# Substitutions in a nanobody designed against a Pseudomonas heavy-metal-associated domain

The target was a heavy-metal-associated domain-containing protein from Pseudomonas.

Target sequence: MKTLNMKSLLTLLLCLPVLAWGIQRQVVEIEVRGLTCPFCVYGLSQNLNKVPGVDKAEVDLDARRARIELSPGQTPNIEQFRAIIRDAGFTPGEARVHSEELSP

Starting nanobody (VHH), numbered sequentially along the chain: QVQLQESGGGLVQPGGSLRLSCAASGSIAGIYYMGWYRQAPGKQREQVATINNEGSTYYADSVKGRFTISRDNAKNTVYLQMNSLKPEDTAVYYCNANVPTLSGLFKASWGQGTQVTVSS

Predicted structure:
């Protein structure tokens, strides 16, 4: 009786802490000055999405801003993102970094 | 590498017209779009007009209806027809092209610029 329940108790204890932890990622938002044409977004978005450690990059034409979502555990290289924006022919502006919980 | 050569700038009176040309040469395969930017003294560079490899065009609001971008695919040349010119159109006009590199990344190439001056 006692030995059969000990194995089940250990398994239950080991599973409980996993449910309390959320997965976090870093997100970078950078102003993109000079971004006015719809199809000019394509090349910039492609370049940002190819950076190692980037899960998704979206360029918002109306907000003139790039939103770059990093893989969990990755730290952003802001100056690399700025260089990519300059190489695309635009001027990078203010950059903001925050963390957010990954959606299931 | 891509070389861009602008021509057609100059001095013109208000209400006049100019036609800018930009010829692309060198490693021009895969140019996705070409266009014109301008920069006036003390101001940031701004997009004026752009045309992509499918013929879709974009114009800044300040030039819409007055400027027309067109291209000659055989010559890899774009043109900017500028009508009804105003003093506020005075700037250095730069041609640009969006070109894939060997790694597949896109990069802007720029010309040296041509001066357009609209003054009485």
């Amino acid at each position: 009786m006692k030995t059969l329940n000990m194995k089940s108790l250990l398994t239950l204890l080991l599973c409980l802490p996993v449910l309390a932890w959320g997965i976090q990622r870093q997100v970078v938002e950078i102003e993109v000055r000079g971004l006015t044409c719809p199809f000019c977004v394509y090349g910039l978005s492609q370049n940002l999405n190819k950076v190692p450690g980037v899960d998704k990059a979206e360029v918002d034409l109306d907000a003139r801003r790039a939103r770059i979502e990093l893989s969990p555990g990755q730290t952003p290289n802001i100056e690399q993102f700025r260089a990519i924006i300059r190489d695309a022919g635009f001027t990078p502006g203010e950059a903001r970094v925050h963390s957010e919980e990954l959606s299931p | 590498q891509v070389q861009l050569q602008e021509s057609g700038g100059g001095l013109v009176q208000p209400g006049g017209s100019l036609r800018l040309s930009c010829a692309a040469s060198g490693s021009i395969a895969g140019i996705y779009y070409m266009g014109w930017y301008r920069q006036a003294p003390g101001k940031q560079r701004e997009q004026v007009a752009t045309i992509n490899n499918e013929g879709s065009t974009y114009y800044a609001d300040s030039v819409k209806g007055r400027f027309t971008i067109s291209r000659d695919n055989a010559k890899n040349t774009v043109y900017l027809q500028m009508n009804s010119l105003k003093p506020e159109d005075t700037a250095v006009y730069y041609c640009n092209a969006n070109v894939p590199t060997l790694s597949g990344l896109f990069k802007a190439s720029w010309g040296q610029g041509t001066q357009v001056t609209v003054s009485s």

All structures, and all effects of substitutions on binding, were computed rather than measured.

## 1. Y32F, Y33L and S103L

In the binder's CDR1, Y32 lay against target F39 and Y42, and Y33 against F39 and C40; S103 in CDR3 grazed target K50. Substituting all three gave a predicted loss relative to the starting design. The candidate could not be placed reliably on the target, so the cause remained unclear, although leucine may have covered F39 and C40 less well than a broad ring.

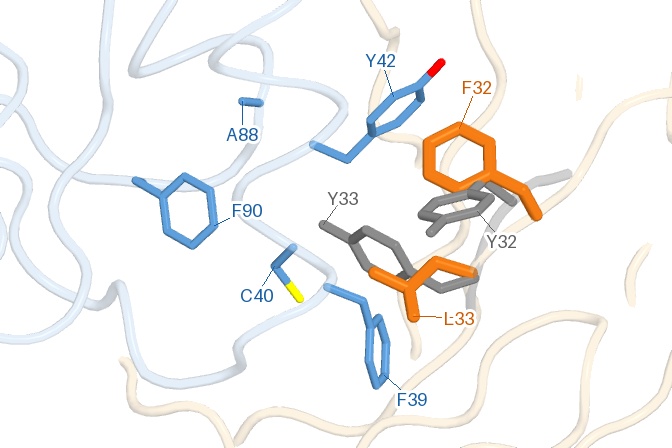
Y33L and Y32F overlaid on the earlier pose, with old side chains gray, new ones orange and target F39, C40 and Y42 blue. In every panel, a dashed line is a polar contact in that particular model; only those that persist from model to model count as bonds in the text.

## 2. T50M, L102R and G104D

Binder T50 in CDR2 touched target F39, L102 had no stable partner, and the backbone of G104 hydrogen-bonded to target K50. Predicted affinity was much higher, and this candidate became the best design so far.

M50 reached target C37, F39 and C40, suggesting that a longer, flexible, nonpolar side chain filled this patch better. D104 kept the backbone bond and may have complemented the charge of K50, while R102 made no lasting contact. Binder S56 also gained packing on F39, and Y58 a hydrogen bond to target T36. No substitution could be credited alone.

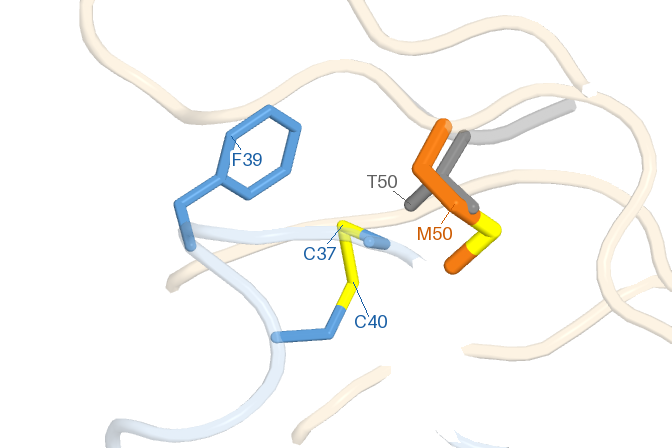
T50M beside target C37, F39 and C40.

## 3. Y58D and L105I

Binder Y58 in CDR2 hydrogen-bonded to target T36 and lay along T36, C37, P38 and F39, while L105 contacted target N47 and K50. The pair was predicted to be strongly deleterious and was discarded. No dependable pose emerged. A short, charged aspartate probably could not replace a ring spanning this largely nonpolar stretch, though L105I may have contributed.

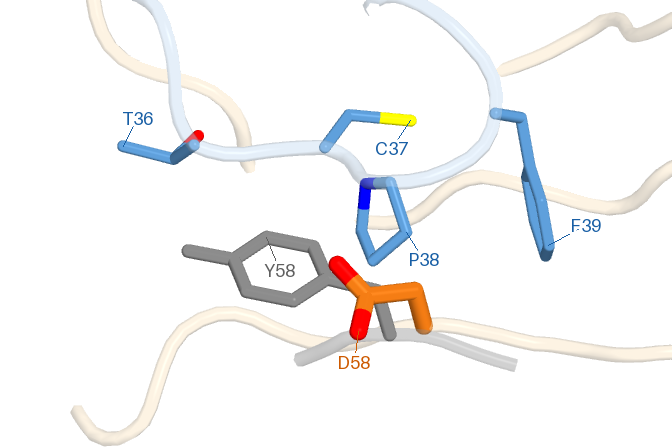
Y58D with target T36, C37, P38 and F39.

## 4. Y33N and T57I

Binder Y33 rested on target F39 and C40, whereas T57 only brushed F39. The substitutions were expected to reduce affinity and were not kept. N33 retained F39 but lost C40, and binder A108 no longer packed against target A88. Because I57 remained as peripheral as threonine had been, the smaller, polar residue at 33 was the likelier cause.

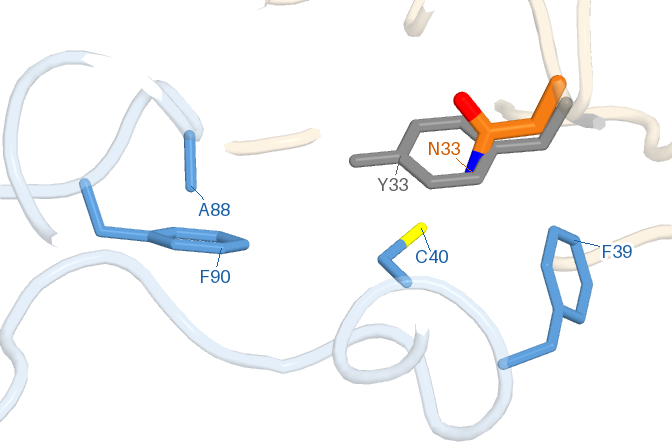
Y33N near target F39, C40, A88 and F90.

## 5. A29F, M50T and Y58D

Binder A29 had no consistent contact, M50 covered target C37, F39 and C40, and Y58 spanned target T36 through F39. A large predicted loss left the best design so far unchanged. The modelled complex was too uncertain to assign contacts, but shortening both CDR2 side chains plausibly removed much of the packing around C37 and F39.

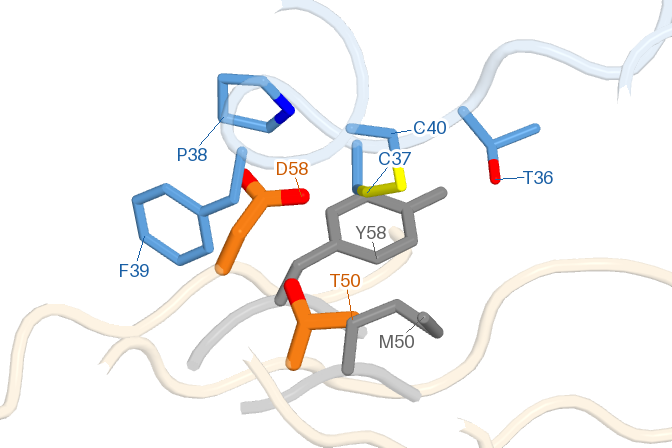
Y58D and M50T with target T36 through C40.

## 6. S56T and S103E

Binder S56 sat against target F39, and S103 lay just within reach of target K50. This candidate was predicted to be neutral and was not adopted. T56 and E103 reproduced the earlier contacts. The added methyl group was apparently tolerated, and the glutamate may have been too loosely associated with K50 to profit from its charge.

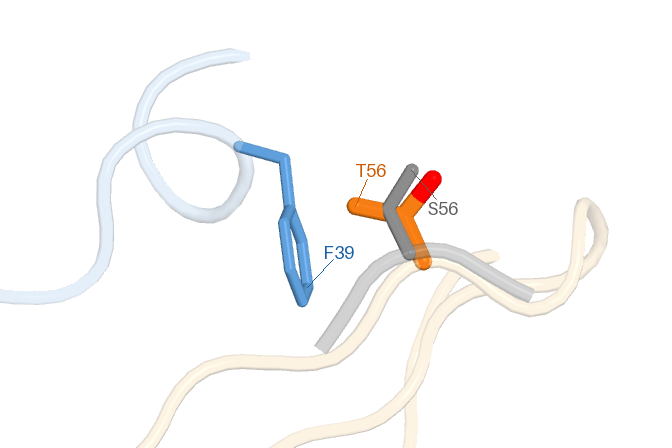
S56T next to target F39.

## 7. N98H and D104G

In the binder's CDR3, N98 skimmed target G43, and D104 bonded through its backbone to target K50. Predicted affinity was lower, so neither substitution was retained.

H98 packed against target A88, and binder Y37 and Q47 gained contacts with target G89 and F90, respectively. However, G104 lost the K50 bond, and binder A108 lost both its backbone bond to target D87 and its contact with A88. The new packing seemingly did not repay these losses.

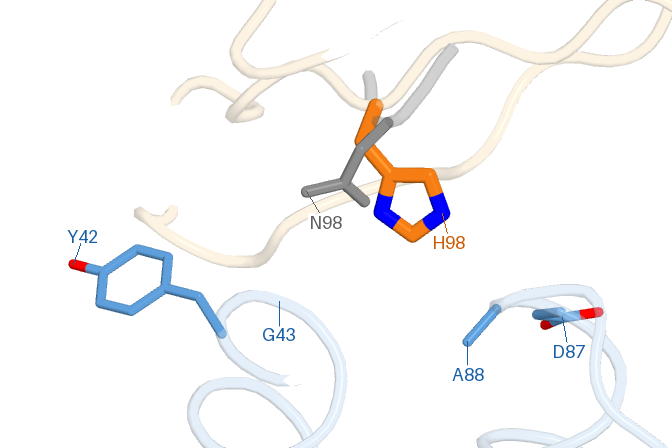
N98H among target Y42, G43, D87 and A88.

## 8. Y33Q and F106R

Binder Y33 contacted target F39 and C40. Binder F106 lay over Y42, G43 and Q46 on a target helix, with a backbone hydrogen bond to N47. Replacing both rings was expected to reduce affinity sharply, and the candidate was dropped. Its position on the target was unresolved. Glycine leaves room on a helix surface for a flat ring, so a charged arginine was probably a poor match over G43, although Y33Q could also have been costly.

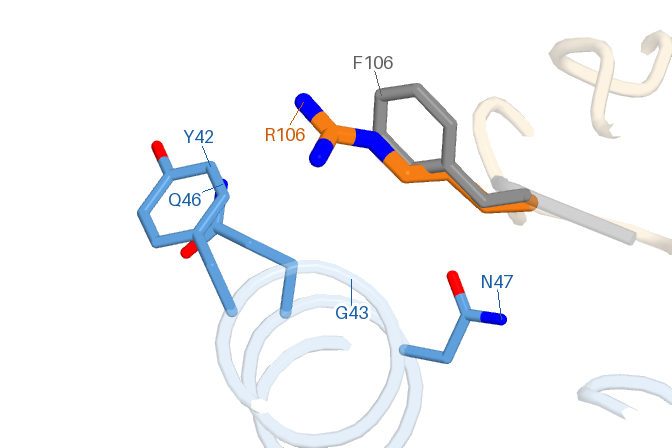
F106R with target Y42, G43, Q46 and N47.

## 9. Y32D, N98Y and A108K

Binder Y32 touched target Y42, N98 grazed target G43, and A108 paired its backbone with target D87 while contacting A88. The combination was rejected after a large predicted loss. No trustworthy pose was available to explain it. Two bulkier side chains at 98 and 108 may have crowded the target surface around A88.

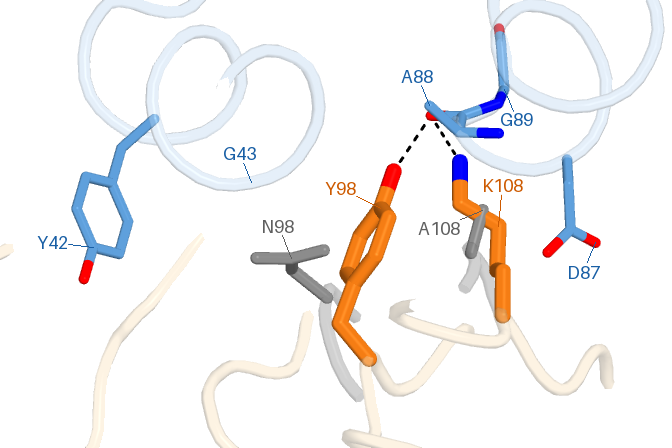
A108K and N98Y near target G43, D87 and A88.

## 10. T57I and P100L

Binder T57 made only glancing contact with target F39, and P100 in CDR3 had no regular partner. The result was a predicted gain, and both substitutions entered the best design so far. I57 remained marginal, L100 found no stable contact, and binder L105 lost its packing on target K50. These contacts did not explain the gain; an effect of removing proline on loop shape was one possibility.

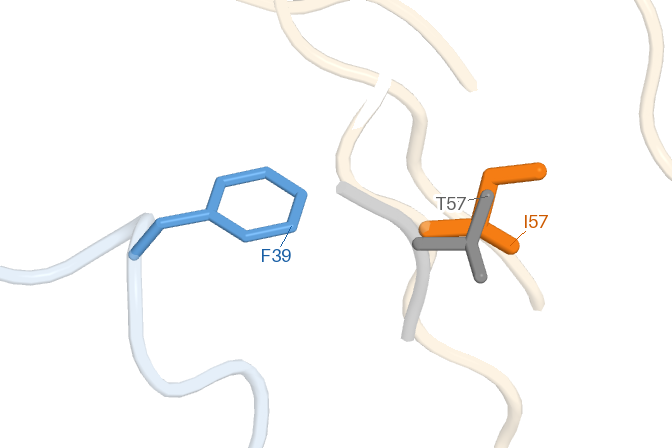
T57I beside target F39.

## 11. I57T and N98L

Binder I57 and N98 lay at the fringes of target F39 and G43, respectively. Predicted affinity was essentially unchanged, and the best design so far stood. L98 now packed against target A88, while T57 still only brushed F39. Either both substitutions mattered little, or a benefit from one offset a cost from the other.

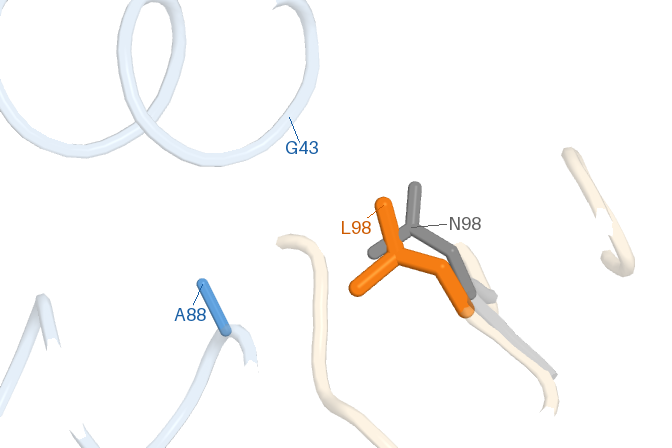
N98L with target G43 and A88.

## 12. Y32V and Y33R

Of these adjacent binder tyrosines, Y32 met target Y42 and Y33 met target F39 and C40. Their joint replacement was predicted to be highly deleterious and was not carried forward. The interface could not be modelled with confidence. A charged arginine probably suited the nonpolar F39 and C40 poorly, in keeping with the earlier losses whenever Y33 was replaced.

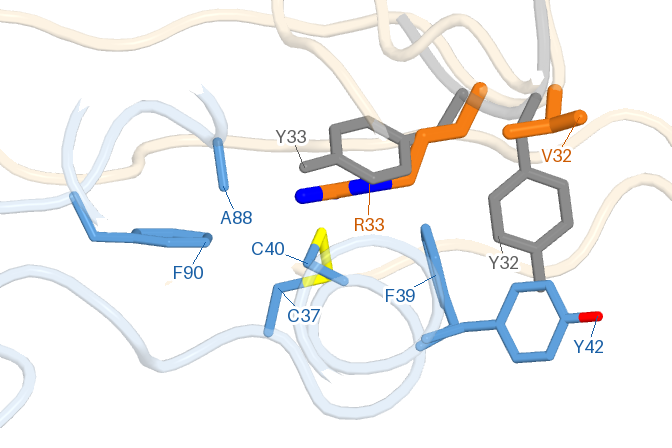
Y33R and Y32V overlaid on the earlier pose, with target F39, C40 and Y42.

## 13. Y32D and N98L

Binder Y32 leaned on target Y42, and N98 lightly touched target G43. Together the substitutions were expected to enhance affinity, making this the best design so far.

D32 had no persistent contact, so the ring at 32 was evidently dispensable. L98 again packed against target A88, a reasonable nonpolar pairing. Since N98L had been neutral alongside I57T, the gain could have come from D32, from L98 with I57 retained, or from both.

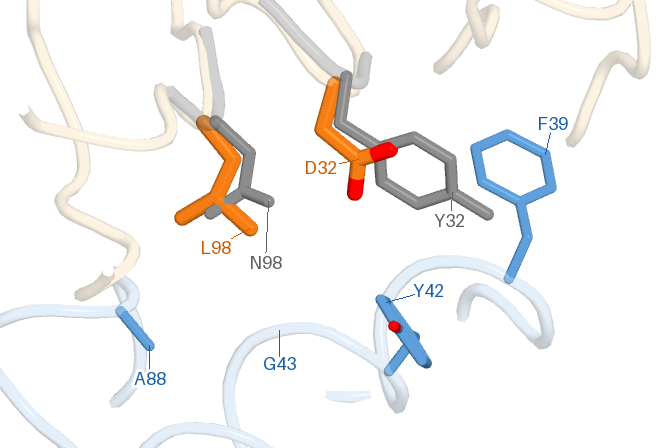
N98L and Y32D with target F39, Y42, G43 and A88.

## 14. Y33T and S103G

Binder Y33 still covered target F39 and C40, while S103 now had no stable contact. Predicted affinity fell steeply, and the candidate was set aside. T33 touched F39 but not C40, as N33 had, and G103 only grazed target K50. This again suggested that position 33 needed the reach of a large ring, although glycine may also have loosened CDR3.

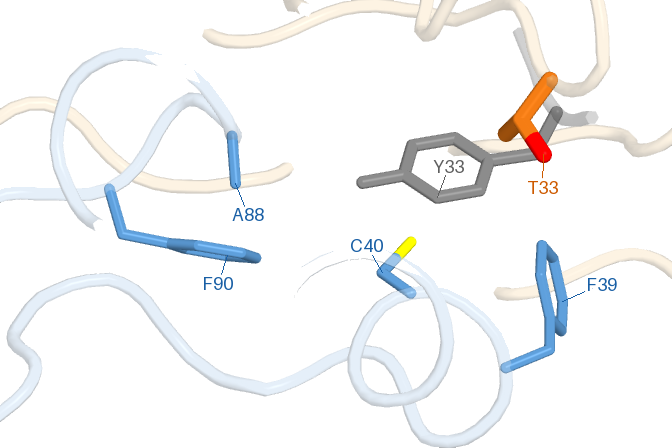
Y33T near target F39, C40, A88 and F90.

## 15. Y58L and F106S

Binder Y58 ran along target T36 through F39, and F106 covered target Y42, G43 and Q46. A large predicted loss ruled this pair out. No reliable binding arrangement was found. Leucine lacks tyrosine's flat face and hydroxyl, and serine offers little packing surface, so two separate anchors were probably weakened at once.

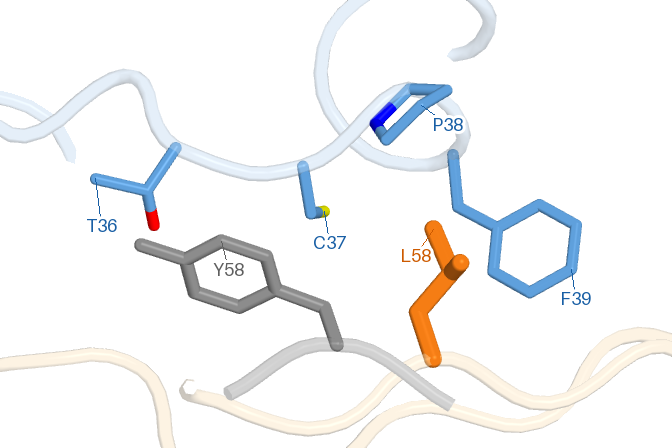
Y58L alongside target T36, C37, P38 and F39.

## 16. N52G and A108F

Binder N52 in CDR2 contacted target F39, and A108 shared a backbone hydrogen bond with target D87. The candidate had much lower predicted affinity and was not kept.

G52 scarcely reached F39. F108 packed against target G43, D87 and A88, and binder Y37 and W110 gained hydrogen bonds to the target backbone. Meanwhile, binder L98 lost A88 and F106 lost G43. The new ring may have displaced better-fitting neighbours, though its effect could not be separated from that of N52G.

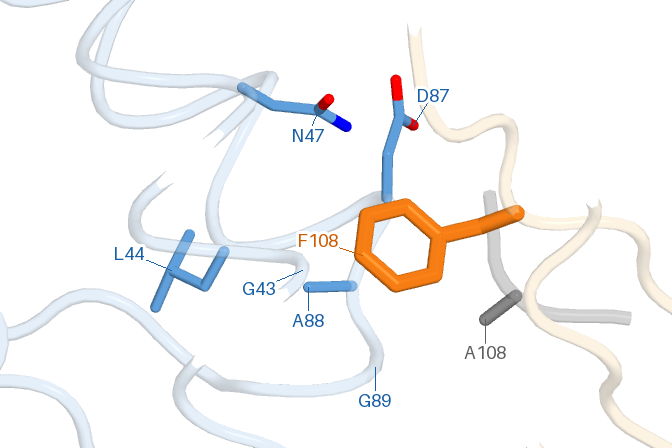
A108F among target G43, D87, A88 and G89.

## 17. N52I, L98M and K107G

Binder N52 lay against target F39, L98 against target A88, and K107 at the edge of target D87. These substitutions were predicted to be severely deleterious, and none was adopted. With the pose uncertain, contacts offered no explanation. A branched residue at 52, altered packing at 98 or extra flexibility at 107 could each have contributed.

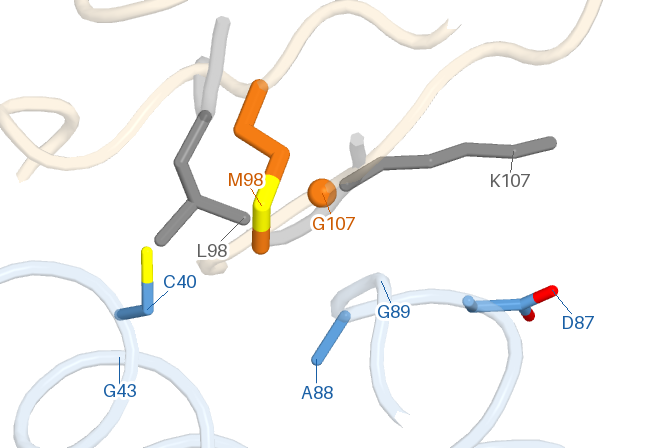
L98M and K107G near target G43, D87 and A88.

## 18. Y58E and D104L

Binder Y58 hydrogen-bonded to target T36 and covered T36 through F39, while D104 held its backbone bond to target K50. The pair was expected to reduce affinity greatly and was discarded. The candidate had no well-defined placement. Glutamate, like aspartate, probably mismatched the nonpolar surface beneath Y58, and removing a negative charge near K50 may have added to the cost.

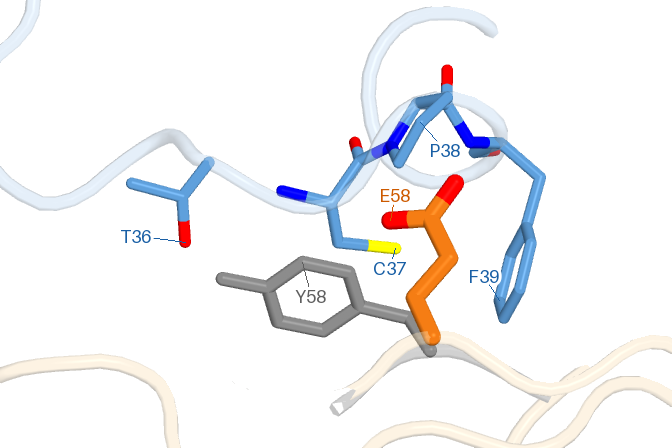
Y58E overlaid on the earlier pose, with target T36, C37, P38 and F39.

## Final design and target preferences

Candidate 13 was the best design overall, carrying Y32D, T50M, T57I, N98L, P100L, L102R and G104D. Its interface was modelled confidently, and its predicted affinity was much higher than that of the starting design.

Final sequence: QVQLQESGGGLVQPGGSLRLSCAASGSIAGIDYMGWYRQAPGKQREQVAMINNEGSIYYADSVKGRFTISRDNAKNTVYLQMNSLKPEDTAVYYCNALVLTRSDLFKASWGQGTQVTVSS

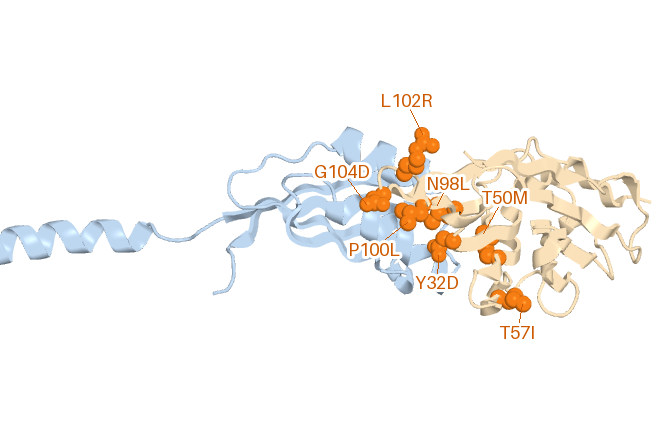
The final complex, with the target pale blue, the binder pale orange and side chains differing from the start as orange spheres.

The predictions favored surrounding target T36 through C40, especially F39, with large aromatic or nonpolar binder side chains: tyrosine at 33, methionine at 50 and a hydrogen-bonding tyrosine at 58. Binder N52 and S56 added packing on F39, and framework Q47 hydrogen-bonded to T36 and the C37 backbone.

In CDR3, they favored an aromatic F106 over target Y42, G43 and Q46, with leucines at 105 against target N47 and K50 and at 98 against A88. The backbones of binder D104, F106 and a small A108 bonded to target K50, N47 and D87, respectively, while framework W110 covered target G89.

Because every candidate combined substitutions, single-position preferences remained inferences. The predictions argued against smaller or charged replacements for binder Y33, Y58 and F106, against bulk at 108, and against adding contacts at the expense of established packing and backbone bonds.